Side-chain changes in a minibinder against a DUF6036 domain-containing protein

The target is a DUF6036 domain-containing protein from unclassified Elusimicrobiota, or possibly one domain of it: MLTGGSAVPFWGQVRTTADIDIVVQISPPHILRLVAAIKDDAYIDEEEVIRAVSEKRMFNVICNRTAFKVDFAVMDASNPYAKEAFARRKRLDVAGQPLWVISPEDLVLAKLRWMQSAGGSERQLQDCRSIMELNKGVLDLKYMEKWAAIIEVEAEYRAL

The starting binder has 64 residues: NKEIRQRIKYNFRLLFKIAYFFKSIEEDEEDDEESLEKFLERMDKELKKAMKELDEYLDELENQ

Modelled complex:
């Protein structure tokens, strides 16, 4: 599931981003398959991937030729919100290829949570406001209010 | 610019491999029977096709 700054163009105002952020669901038996698939094109540390999958943390890969970074967040199925957001992902077609993208509601909620922990940024706030405006009348606002309270970003959500 | 185009191709090659991998494990149809070598062979076949489509798309953009 594509998320973060690279998901904003699908729901909000277009801007460039340096990184790709992906939420993934992966089991330990498939780690070798992932490493084998991409090691010729990117820097990947198998031991870091094993640890990240076990601990439900992040790992990254870096394109050898371009230094383009892809950040993977391992989905923690024991977290009710993480499970809900992953189930709500949208399938889009981009350049003839299927792409799974975070829902617009969940992209806003994820950014509010990020701003809360990392300190606010004008860019992140602008992203949230553009998504709210461009999807006005289509967003599930009751869903957003419920989960903003549960993940403790209600004040940030109300300020949008 | 040919340098920018080549960088786009390197990045999309990586992204297509990632996309193919996660598609393959979500579908559940190959989890018991497929060897690593067979998976990589199928991925390389689909990658070649996807990279050809990307080249055609980039050609269209350059002809506008």
């Amino acid at each position: 599931m594509l998320t973060g700054g690279s998901a904003v163009p699908f729901w909000g105002q277009v801007r460039t981003t340096a990184d790709i952020d992906i939420v993934v669901q992966i089991s330990p038996p498939h780690i070798l398959r992932l490493v084998a698939a991409i090691k010729d094109d990117a820097y990947i540390d198998e031991e870091e991937v094993i640890r990240a999958v076990s601990e439900k943390r992040m790992f990254n890969v870096i394109c050898n030729r371009t230094a383009f970074k892809v950040d993977f967040a391992v989905m923690d199925a024991s977290n009710p919100y993480a499970k809900e957001a992953f189930a709500r992902r949208k399938r889009l077609d981009v350049a003839g290829q299927p792409l799974w993208v975070i829902s617009p509601e969940d992209l806003v909620l994820a950014k509010l949570r990020w701003m809360q922990s990392a300190g606010g940024s004008e860019r992140q706030l602008q992203d949230c406001r553009s998504i709210m405006e461009l999807n006005k009348g289509v967003l599930d606002l009751k869903y957003m209010e419920k989960w903003a309270a549960i993940i403790e970003v209600e004040a940030e959500y109300r300020a949008l | 610019n040919k340098e920018i185009r080549q960088r786009i191709k390197y990045n999309f090659r990586l992204l297509f491999k990632i996309a193919y991998f996660f598609k393959s494990i979500e579908e559940d149809e190959e989890d018991d029977e497929e060897s690593l070598e067979k998976f990589l062979e199928r991925m390389d076949k689909e990658l070649k096709k996807a990279m050809k489509e990307l080249d055609e798309y980039l050609d269209e953009l350059e002809n506008q």

On the target, a helix presents His30, Arg33, Leu34, Ala37, Ile38 and Asp41, beside strands bearing the nonpolar Cys63, Phe68, Val70 and Phe72. Target loops add the polar Arg65, Thr66 and Arg89. The binder has two helices joined by a loop: the first makes most of the contacts, and the second leans on the target helix.

All structures and effects on binding described here are computed by a model, not measured. Each variant is made from, and compared with, the current lead, initially the starting binder.

The first variant is Leu14Ala + Phe39Val. Leu14, in the binder's first helix, nestles against target Ile38, Ala42 and Cys63, while Phe39, in the second, rests on target Arg33 and Ala37. The pair is predicted to bind much more weakly. Ala14 has no lasting contact, Val39 reaches only Arg33, and binder Lys17 loses its hydrogen bond to the Ala37 backbone. Reduced nonpolar packing is the likely cause, though the two changes cannot be separated.

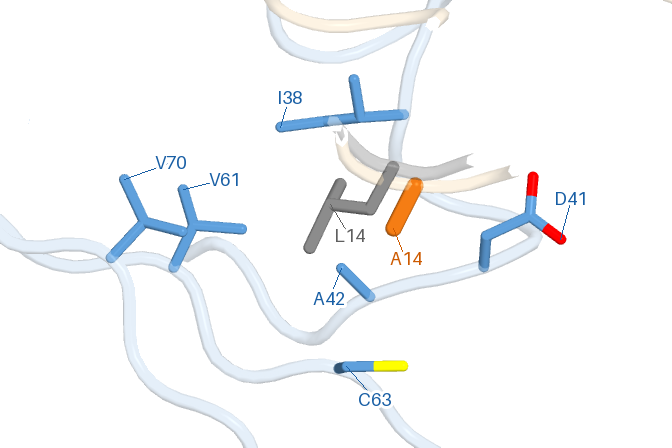
Leu14Ala near target Ile38, Ala42 and Cys63, with the old side chain gray, the new one orange and target residues blue. Each close-up shows one of several predicted models, with close polar atoms joined by dashes; the text follows the consensus of the predictions, so the two can differ.

Tyr10Asp + Leu14Met + Leu40Ile changes Leu14 again, along with Tyr10, which lies on target Arg65 and Thr66, and Leu40, which covers target Ala36 and Ala37. Predicted binding is about the same, and the starting binder stays. Asp10 adds a salt bridge to Arg65, Met14 retains Ala42 and Cys63, and Ile40 keeps both partners. Elsewhere, binder Arg13 loses a salt bridge and Lys17 a hydrogen bond, so gains and losses may cancel.

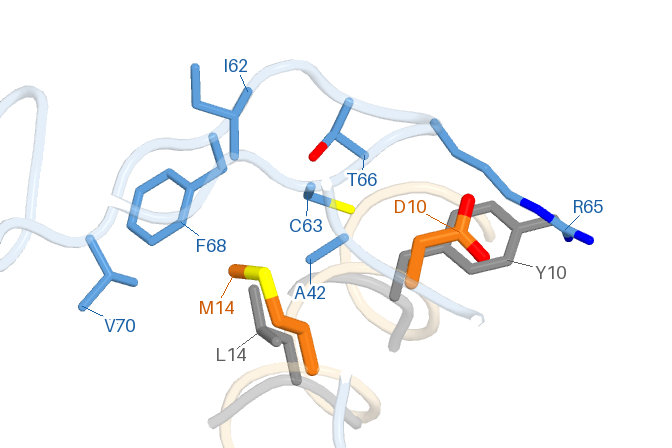
Leu14Met and Tyr10Asp with target Ala42, Cys63, Arg65 and Thr66.

Next comes Asn11Leu + Lys17Trp + Phe39Gln. Asn11 hydrogen-bonds to target Thr66 and touches Phe68. Lys17 lies along target Ile38, pairs with Asp41 and bonds to the backbone of Ala37, which binder Phe39 also touches. The predicted effect is strongly negative. The model cannot place this binder reliably, so there are no new contacts to read. Plausibly, bulky nonpolar groups cannot stand in for the polar links at positions 11 and 17.

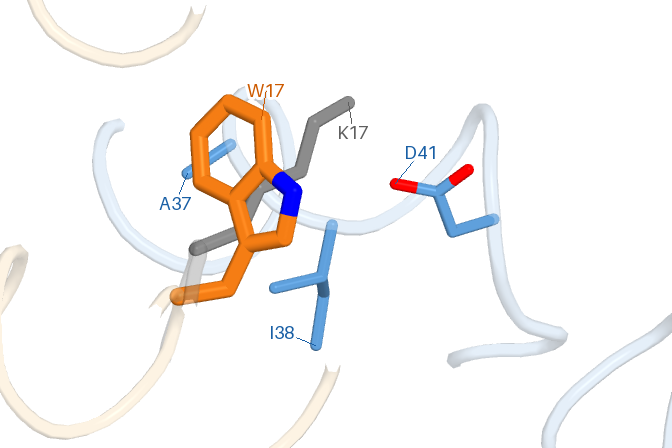
Lys17Trp with target Ala37, Ile38 and Asp41.

In Lys23Gln + Asp31Gly + Leu36Asn, only Leu36 starts with steady contacts, reaching from the second helix to target Arg33 and Ala36. This variant is predicted to bind more tightly and becomes the current lead. Asn36 hydrogen-bonds to Arg33, as does the backbone of binder Glu34. Gln23 grazes target Pro98 and Trp100, while Gly31, in the loop, stays clear. An amide oxygen suits arginine's hydrogen-bond donors, and glycine may let the loop adjust, but no single change can be credited.

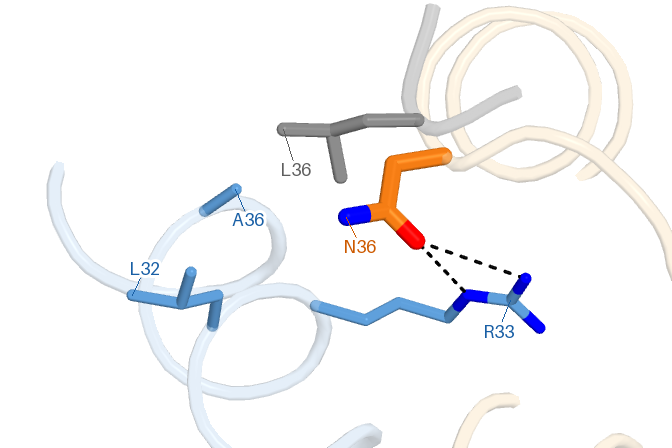
Leu36Asn beside target Leu32, Arg33 and Ala36.

Tyr20Phe + Phe22Val alters two aromatics of the first helix. Tyr20 has no regular partner, whereas Phe22 sits against target Val24, Ile26 and Phe72. The pair is predicted to improve binding, and both changes join the current lead. Phe20 only brushes target Gln97, and Val22 target Trp100. The gains appear nearby: binder Ser24 and Asp28 hydrogen-bond to target Arg33 and His30, respectively, and binder Glu26 meets Trp100. Less bulk at position 22 may let this end of the helix settle differently, although Phe20 could also contribute.

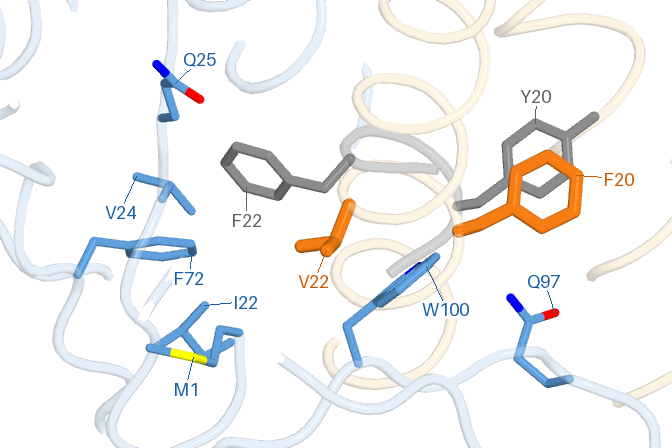
Phe22Val and Tyr20Phe with target Val24, Phe72, Gln97 and Trp100.

Asn11Asp + Met43Gln replaces the asparagine that meets target Thr66 and Phe68 and a second-helix methionine resting on target Ala37. It scores level with the current lead and is not kept. Asp11 preserves the hydrogen bond and packing, probably because it has nearly the shape of asparagine. Gln43 adds a hydrogen bond to the Ala37 backbone, which may only repay the cost of taking an amide out of water.

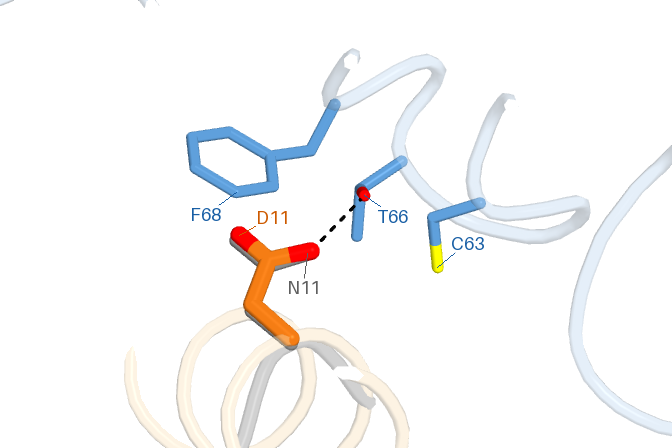
Asn11Asp next to target Cys63, Thr66 and Phe68.

Consider Glu26Asp + Leu40Pro. Glu26 forms a salt bridge with target Arg89 and leans on Trp100, and Leu40 covers target Ala36 and Ala37. The changes are predicted to impair binding. The shorter Asp26 holds the bridge but loses Trp100, Pro40 makes no steady contact, and the backbone of binder Glu34 releases target Arg33. Both changes remove packing, and proline, lacking a backbone NH, may also distort the second helix.

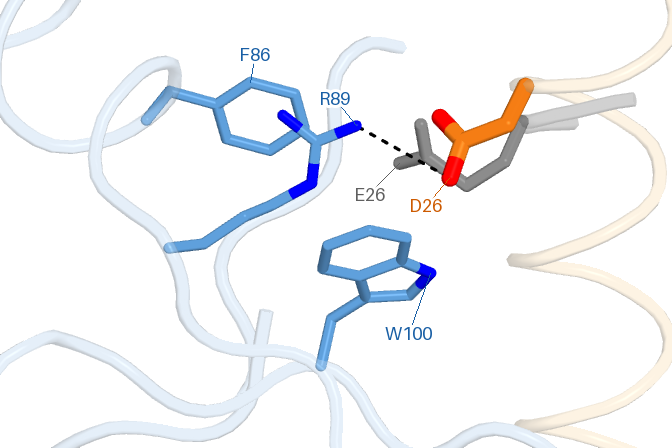
Glu26Asp with target Phe86, Arg89 and Trp100.

Asn36Tyr + Phe39Trp enlarges two residues that touch target Arg33, with Asn36 also hydrogen-bonding to it. The variant scores below the current lead. Tyr36 trades that bond for packing against target Leu32, Arg33 and Ala36, and Trp39 extends to target Ala37. Meanwhile, binder Gln23 and Ser24 lose hydrogen bonds to target Trp100 and Arg33. Larger rings on the second helix may nudge the first out of position.

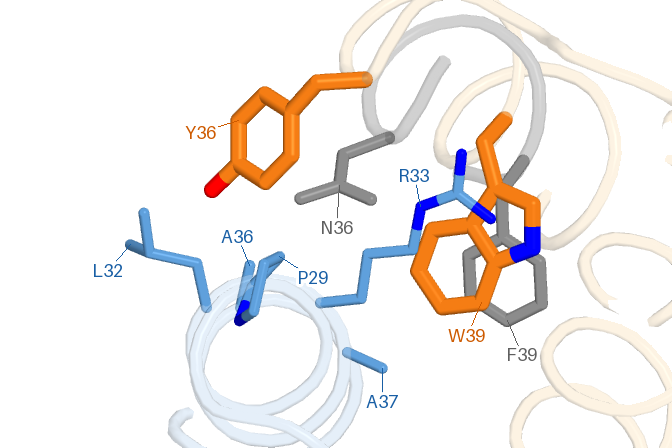
Asn36Tyr and Phe39Trp along target Leu32, Arg33, Ala36 and Ala37.

In Tyr10Ala + Glu34Asp + Glu53Gln, the tyrosine lies on target Arg65 and Thr66, Glu34 bonds through its backbone to target Arg33, and Glu53 has no steady partner. The predicted effect is neutral, leaving the lead unchanged. Ala10 still touches Arg65, while Asp34 only skims Arg33. Binder Arg7 loses its hydrogen bond to Thr66, but binder Glu3 gains a salt bridge to Arg65, perhaps in compensation. The ring at position 10 appears dispensable.

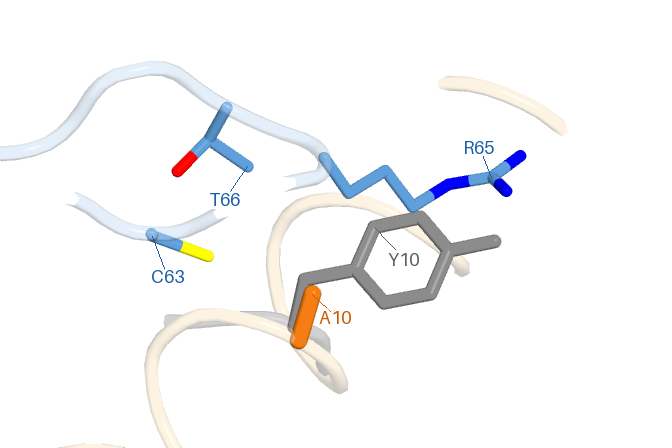
Tyr10Ala near target Cys63, Arg65 and Thr66.

Phe16Met + Lys17Arg changes a ring that grazes target Gln97 and the lysine that engages target Ala37, Ile38 and Asp41. Predicted binding hardly moves, so neither change is adopted. Met16 is just as peripheral, and Arg17 reproduces the hydrogen bond, packing and salt bridge. Either long, positively charged side chain seems able to serve here.

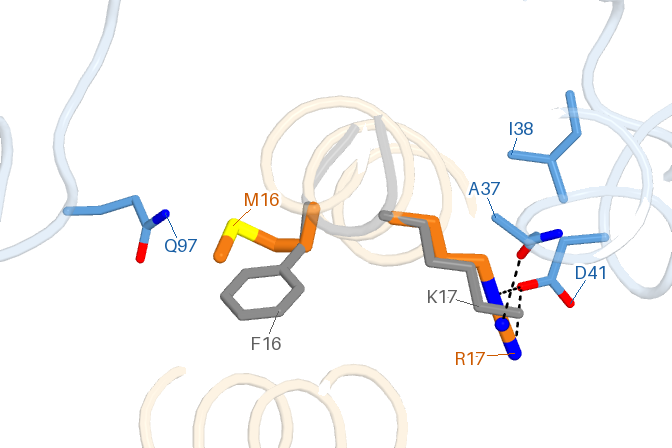
Lys17Arg and Phe16Met with target Ala37, Ile38, Asp41 and Gln97.

Now take Arg7Gln + Phe21Val + Glu34Ala. Arg7 hydrogen-bonds to the backbone of target Thr66, Phe21 fits among target Ile26, His30, Arg33 and Leu34, and the Glu34 backbone bonds to Arg33. Together they are predicted to diminish binding. Val21 touches only Leu34, Gln7 keeps its packing without the bond, and Ala34 loses contact. Binder Asp28 also gives up its bond to His30. Since the bonds from positions 7 and 34 lapse without penalty in the Tyr10Ala variant, the missing ring is the likeliest cause.

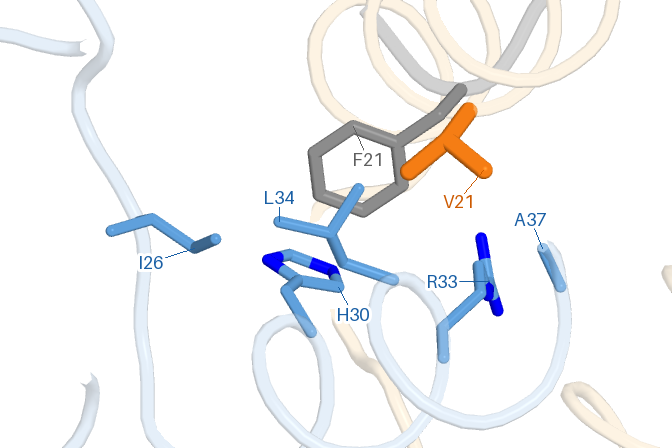
Phe21Val among target Ile26, His30, Arg33 and Leu34.

Asp28Glu + Glu29Asp swaps neighboring acids late in the first helix. Asp28 hydrogen-bonds to target His30 and pairs with target Arg33, while Glu29 has no consistent contact. No real change in binding is predicted, and the lead stands. Glu28 keeps both interactions and Asp29 remains unengaged, suggesting that position 28 can present its carboxylate from either length of side chain.

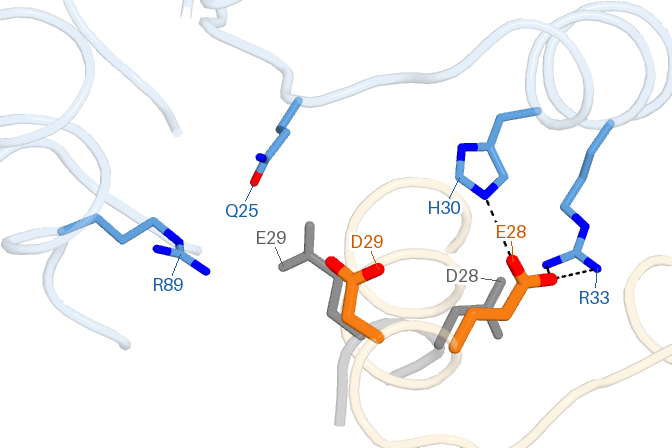
Asp28Glu and Glu29Asp with target His30 and Arg33.

Phe20Ser + Glu26Asp + Phe39Glu involves a light contact with target Gln97, the link to target Arg89 and Trp100, and the ring on target Arg33, in that order. The predicted effect is negative. Ser20 loses contact, Asp26 scarcely reaches its partners, and Glu39 lies against Arg33 without forming a salt bridge. Hydrogen bonds around target His30 and Arg33 rearrange, and binder Gln23 loses its bond to Trp100. Shorter reach at position 26 would fit both Glu26Asp variants, but the lost rings may matter too.

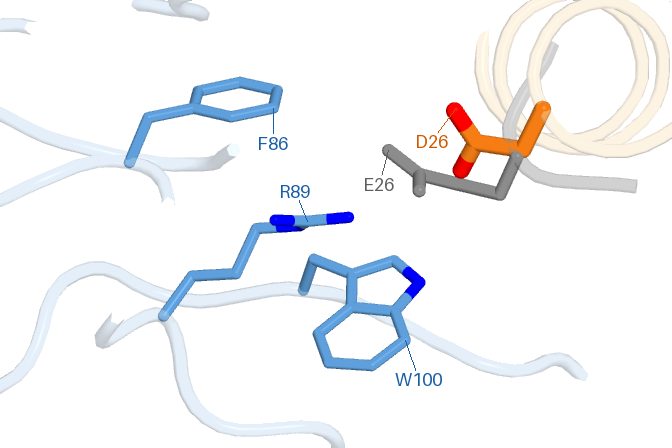
Glu26Asp beside target Phe86, Arg89 and Trp100.

In Arg13His + Phe21Asn + Gln23Met, the arginine forms a salt bridge with target Asp41, the ring spans target Ile26, His30, Arg33 and Leu34, and the glutamine touches target Pro98 and bonds to Trp100. This variant is predicted to bind more weakly. His13 makes only a hydrogen bond to Asp41, Asn21 retains just Leu34, bonding to its backbone, and Met23 lies along target Pro98, Leu99 and Trp100. Binder Ser24 loses its bond to Arg33. As with valine, a small residue at position 21 probably cannot replace the ring's broad packing.

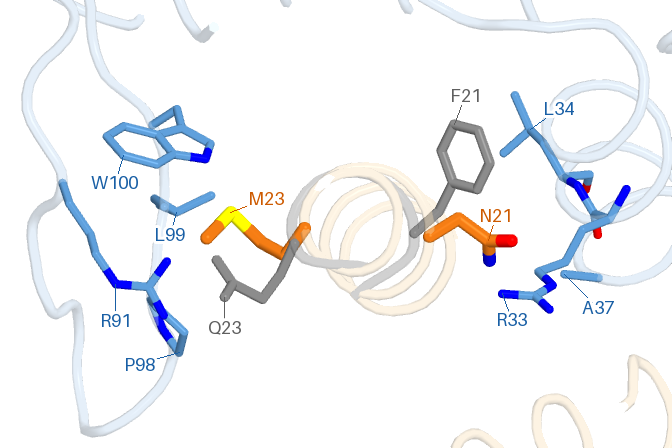
Phe21Asn and Gln23Met with target Arg33, Leu34, Pro98 and Trp100.

Arg13Lys + Leu14Val + Phe16Trp changes the partner of target Asp41, the leucine against target Ile38, Ala42 and Cys63, and the ring near target Gln97. It scores about even with the current lead and is set aside. Lys13 keeps the salt bridge, Val14 touches only Cys63, and Trp16 remains marginal. Binder Tyr10 gains contacts with Asp41 and Cys63, which may offset both the smaller valine and a hydrogen bond lost by binder Arg7.

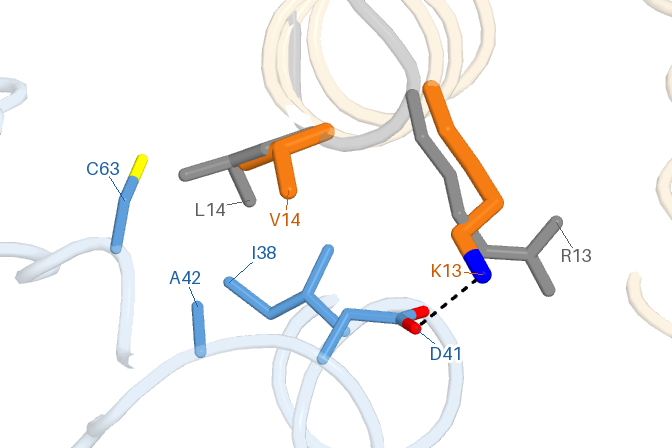
Leu14Val and Arg13Lys with target Ile38, Asp41, Ala42 and Cys63.

With Phe16Leu + Ser24Gly + Asp28Glu, the old residues brush target Gln97, hydrogen-bond to target Arg33, and link target His30 and Arg33, respectively. The combination is predicted to impair binding. Leu16 and Glu28 preserve their contacts, but Gly24 has no steady one. Other variants tolerate Asp28Glu and changes at position 16, so suspicion falls on glycine, which removes a hydroxyl and tends to destabilize helices.

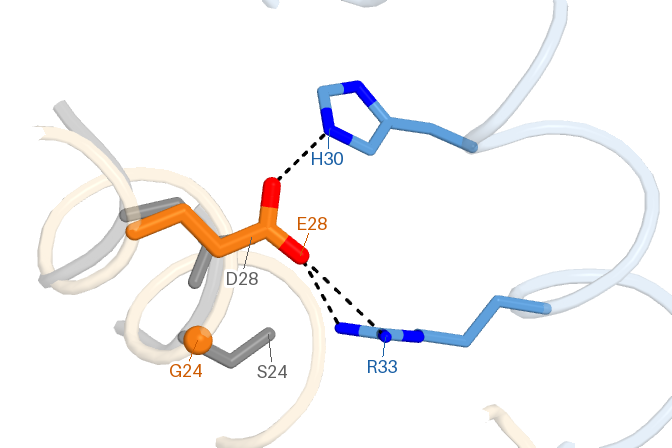
Asp28Glu and Ser24Gly near target His30 and Arg33.

Glu34Ile + Asn36Ala replaces two hydrogen-bond partners of target Arg33. The predicted effect is negligible, and the lead is retained. Ile34 keeps the backbone bond, which needs no particular side-chain group. Ala36 loses contact, and binder Leu40 slips off target Ala37. The Asn36 bond therefore looks optional, even though it arrives in a variant predicted to boost binding.

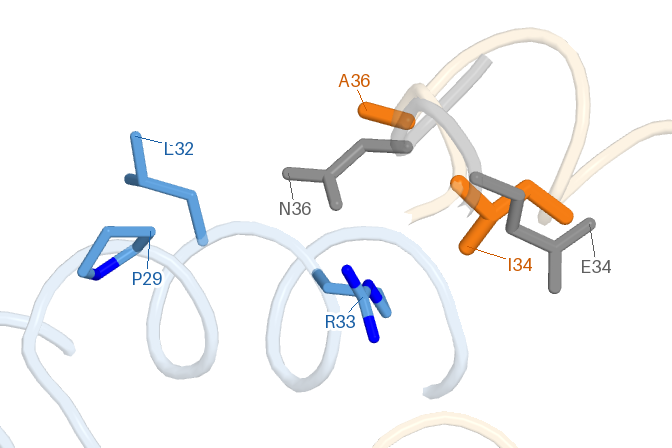
Asn36Ala and Glu34Ile with target Pro29, Leu32 and Arg33.

Tyr10His + Gln23Lys changes the ring on target Arg65 and Thr66 and the glutamine that meets target Pro98 and Trp100. Binding is predicted to stay much as it is, and neither change is kept. His10 has the same partners as tyrosine, while Lys23 holds Pro98 but loses the Trp100 hydrogen bond. That bond apparently contributes little by itself.

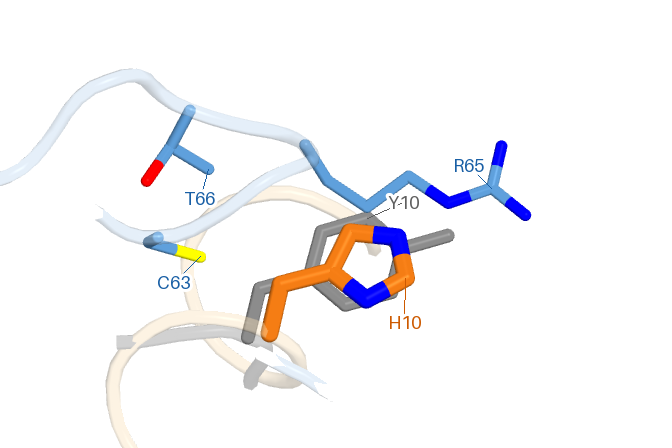
Tyr10His beside target Cys63, Arg65 and Thr66.

The best design overall carries Tyr20Phe + Phe22Val + Lys23Gln + Asp31Gly + Leu36Asn. Its interface is modelled with confidence, and it is predicted to bind more tightly than the starting binder.

Its sequence is: NKEIRQRIKYNFRLLFKIAFFVQSIEEDEEGDEESNEKFLERMDKELKKAMKELDEYLDELENQ

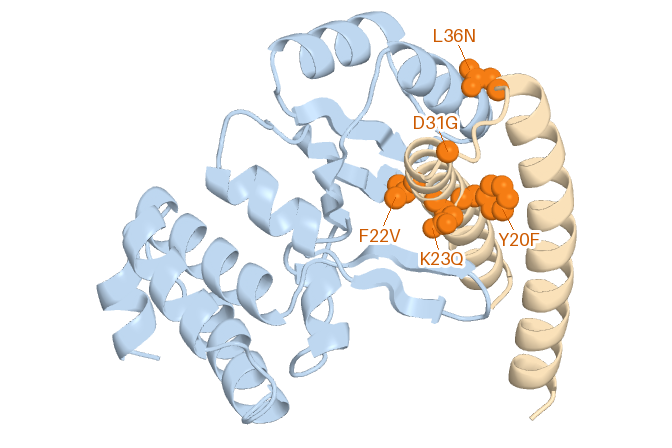
The final complex, with the target pale blue, the binder pale orange and side chains that differ from the start as orange spheres.

For this target, the predictions favor a first helix with nonpolar packing at its center and polar links on either side. Binder position 21 appears to want a large ring against target Ile26, His30, Arg33 and Leu34. Position 14 accepts leucine, methionine or valine near target Cys63. Binder Leu15 and Ile18 cover target Phe68, Val70 and Phe72, though neither is varied. More bulk is not always favored: valine at 22, together with phenylalanine at 20, scores above the original pair.

Among the binder's polar positions, the predictions favor lysine or arginine at 13 and 17 for target Asp41, and asparagine or aspartate at 11 for target Thr66. They also favor serine at 24 and either acid at 28 for the target's His30 and Arg33 patch, and glutamate at 26 to reach both target Arg89 and Trp100. On the second helix, Phe39 is worth keeping, since every variant replacing it scores lower, and position 40 takes leucine or isoleucine. Binder positions 10, 16 and 34 are comparatively permissive.

The predictions argue against alanine at 14, small residues at 21, glycine at 24, aspartate at 26, proline at 40, paired nonpolar replacements at 11 and 17, and enlarging 36 and 39 together. Each warning is an inference from variants carrying several changes at once.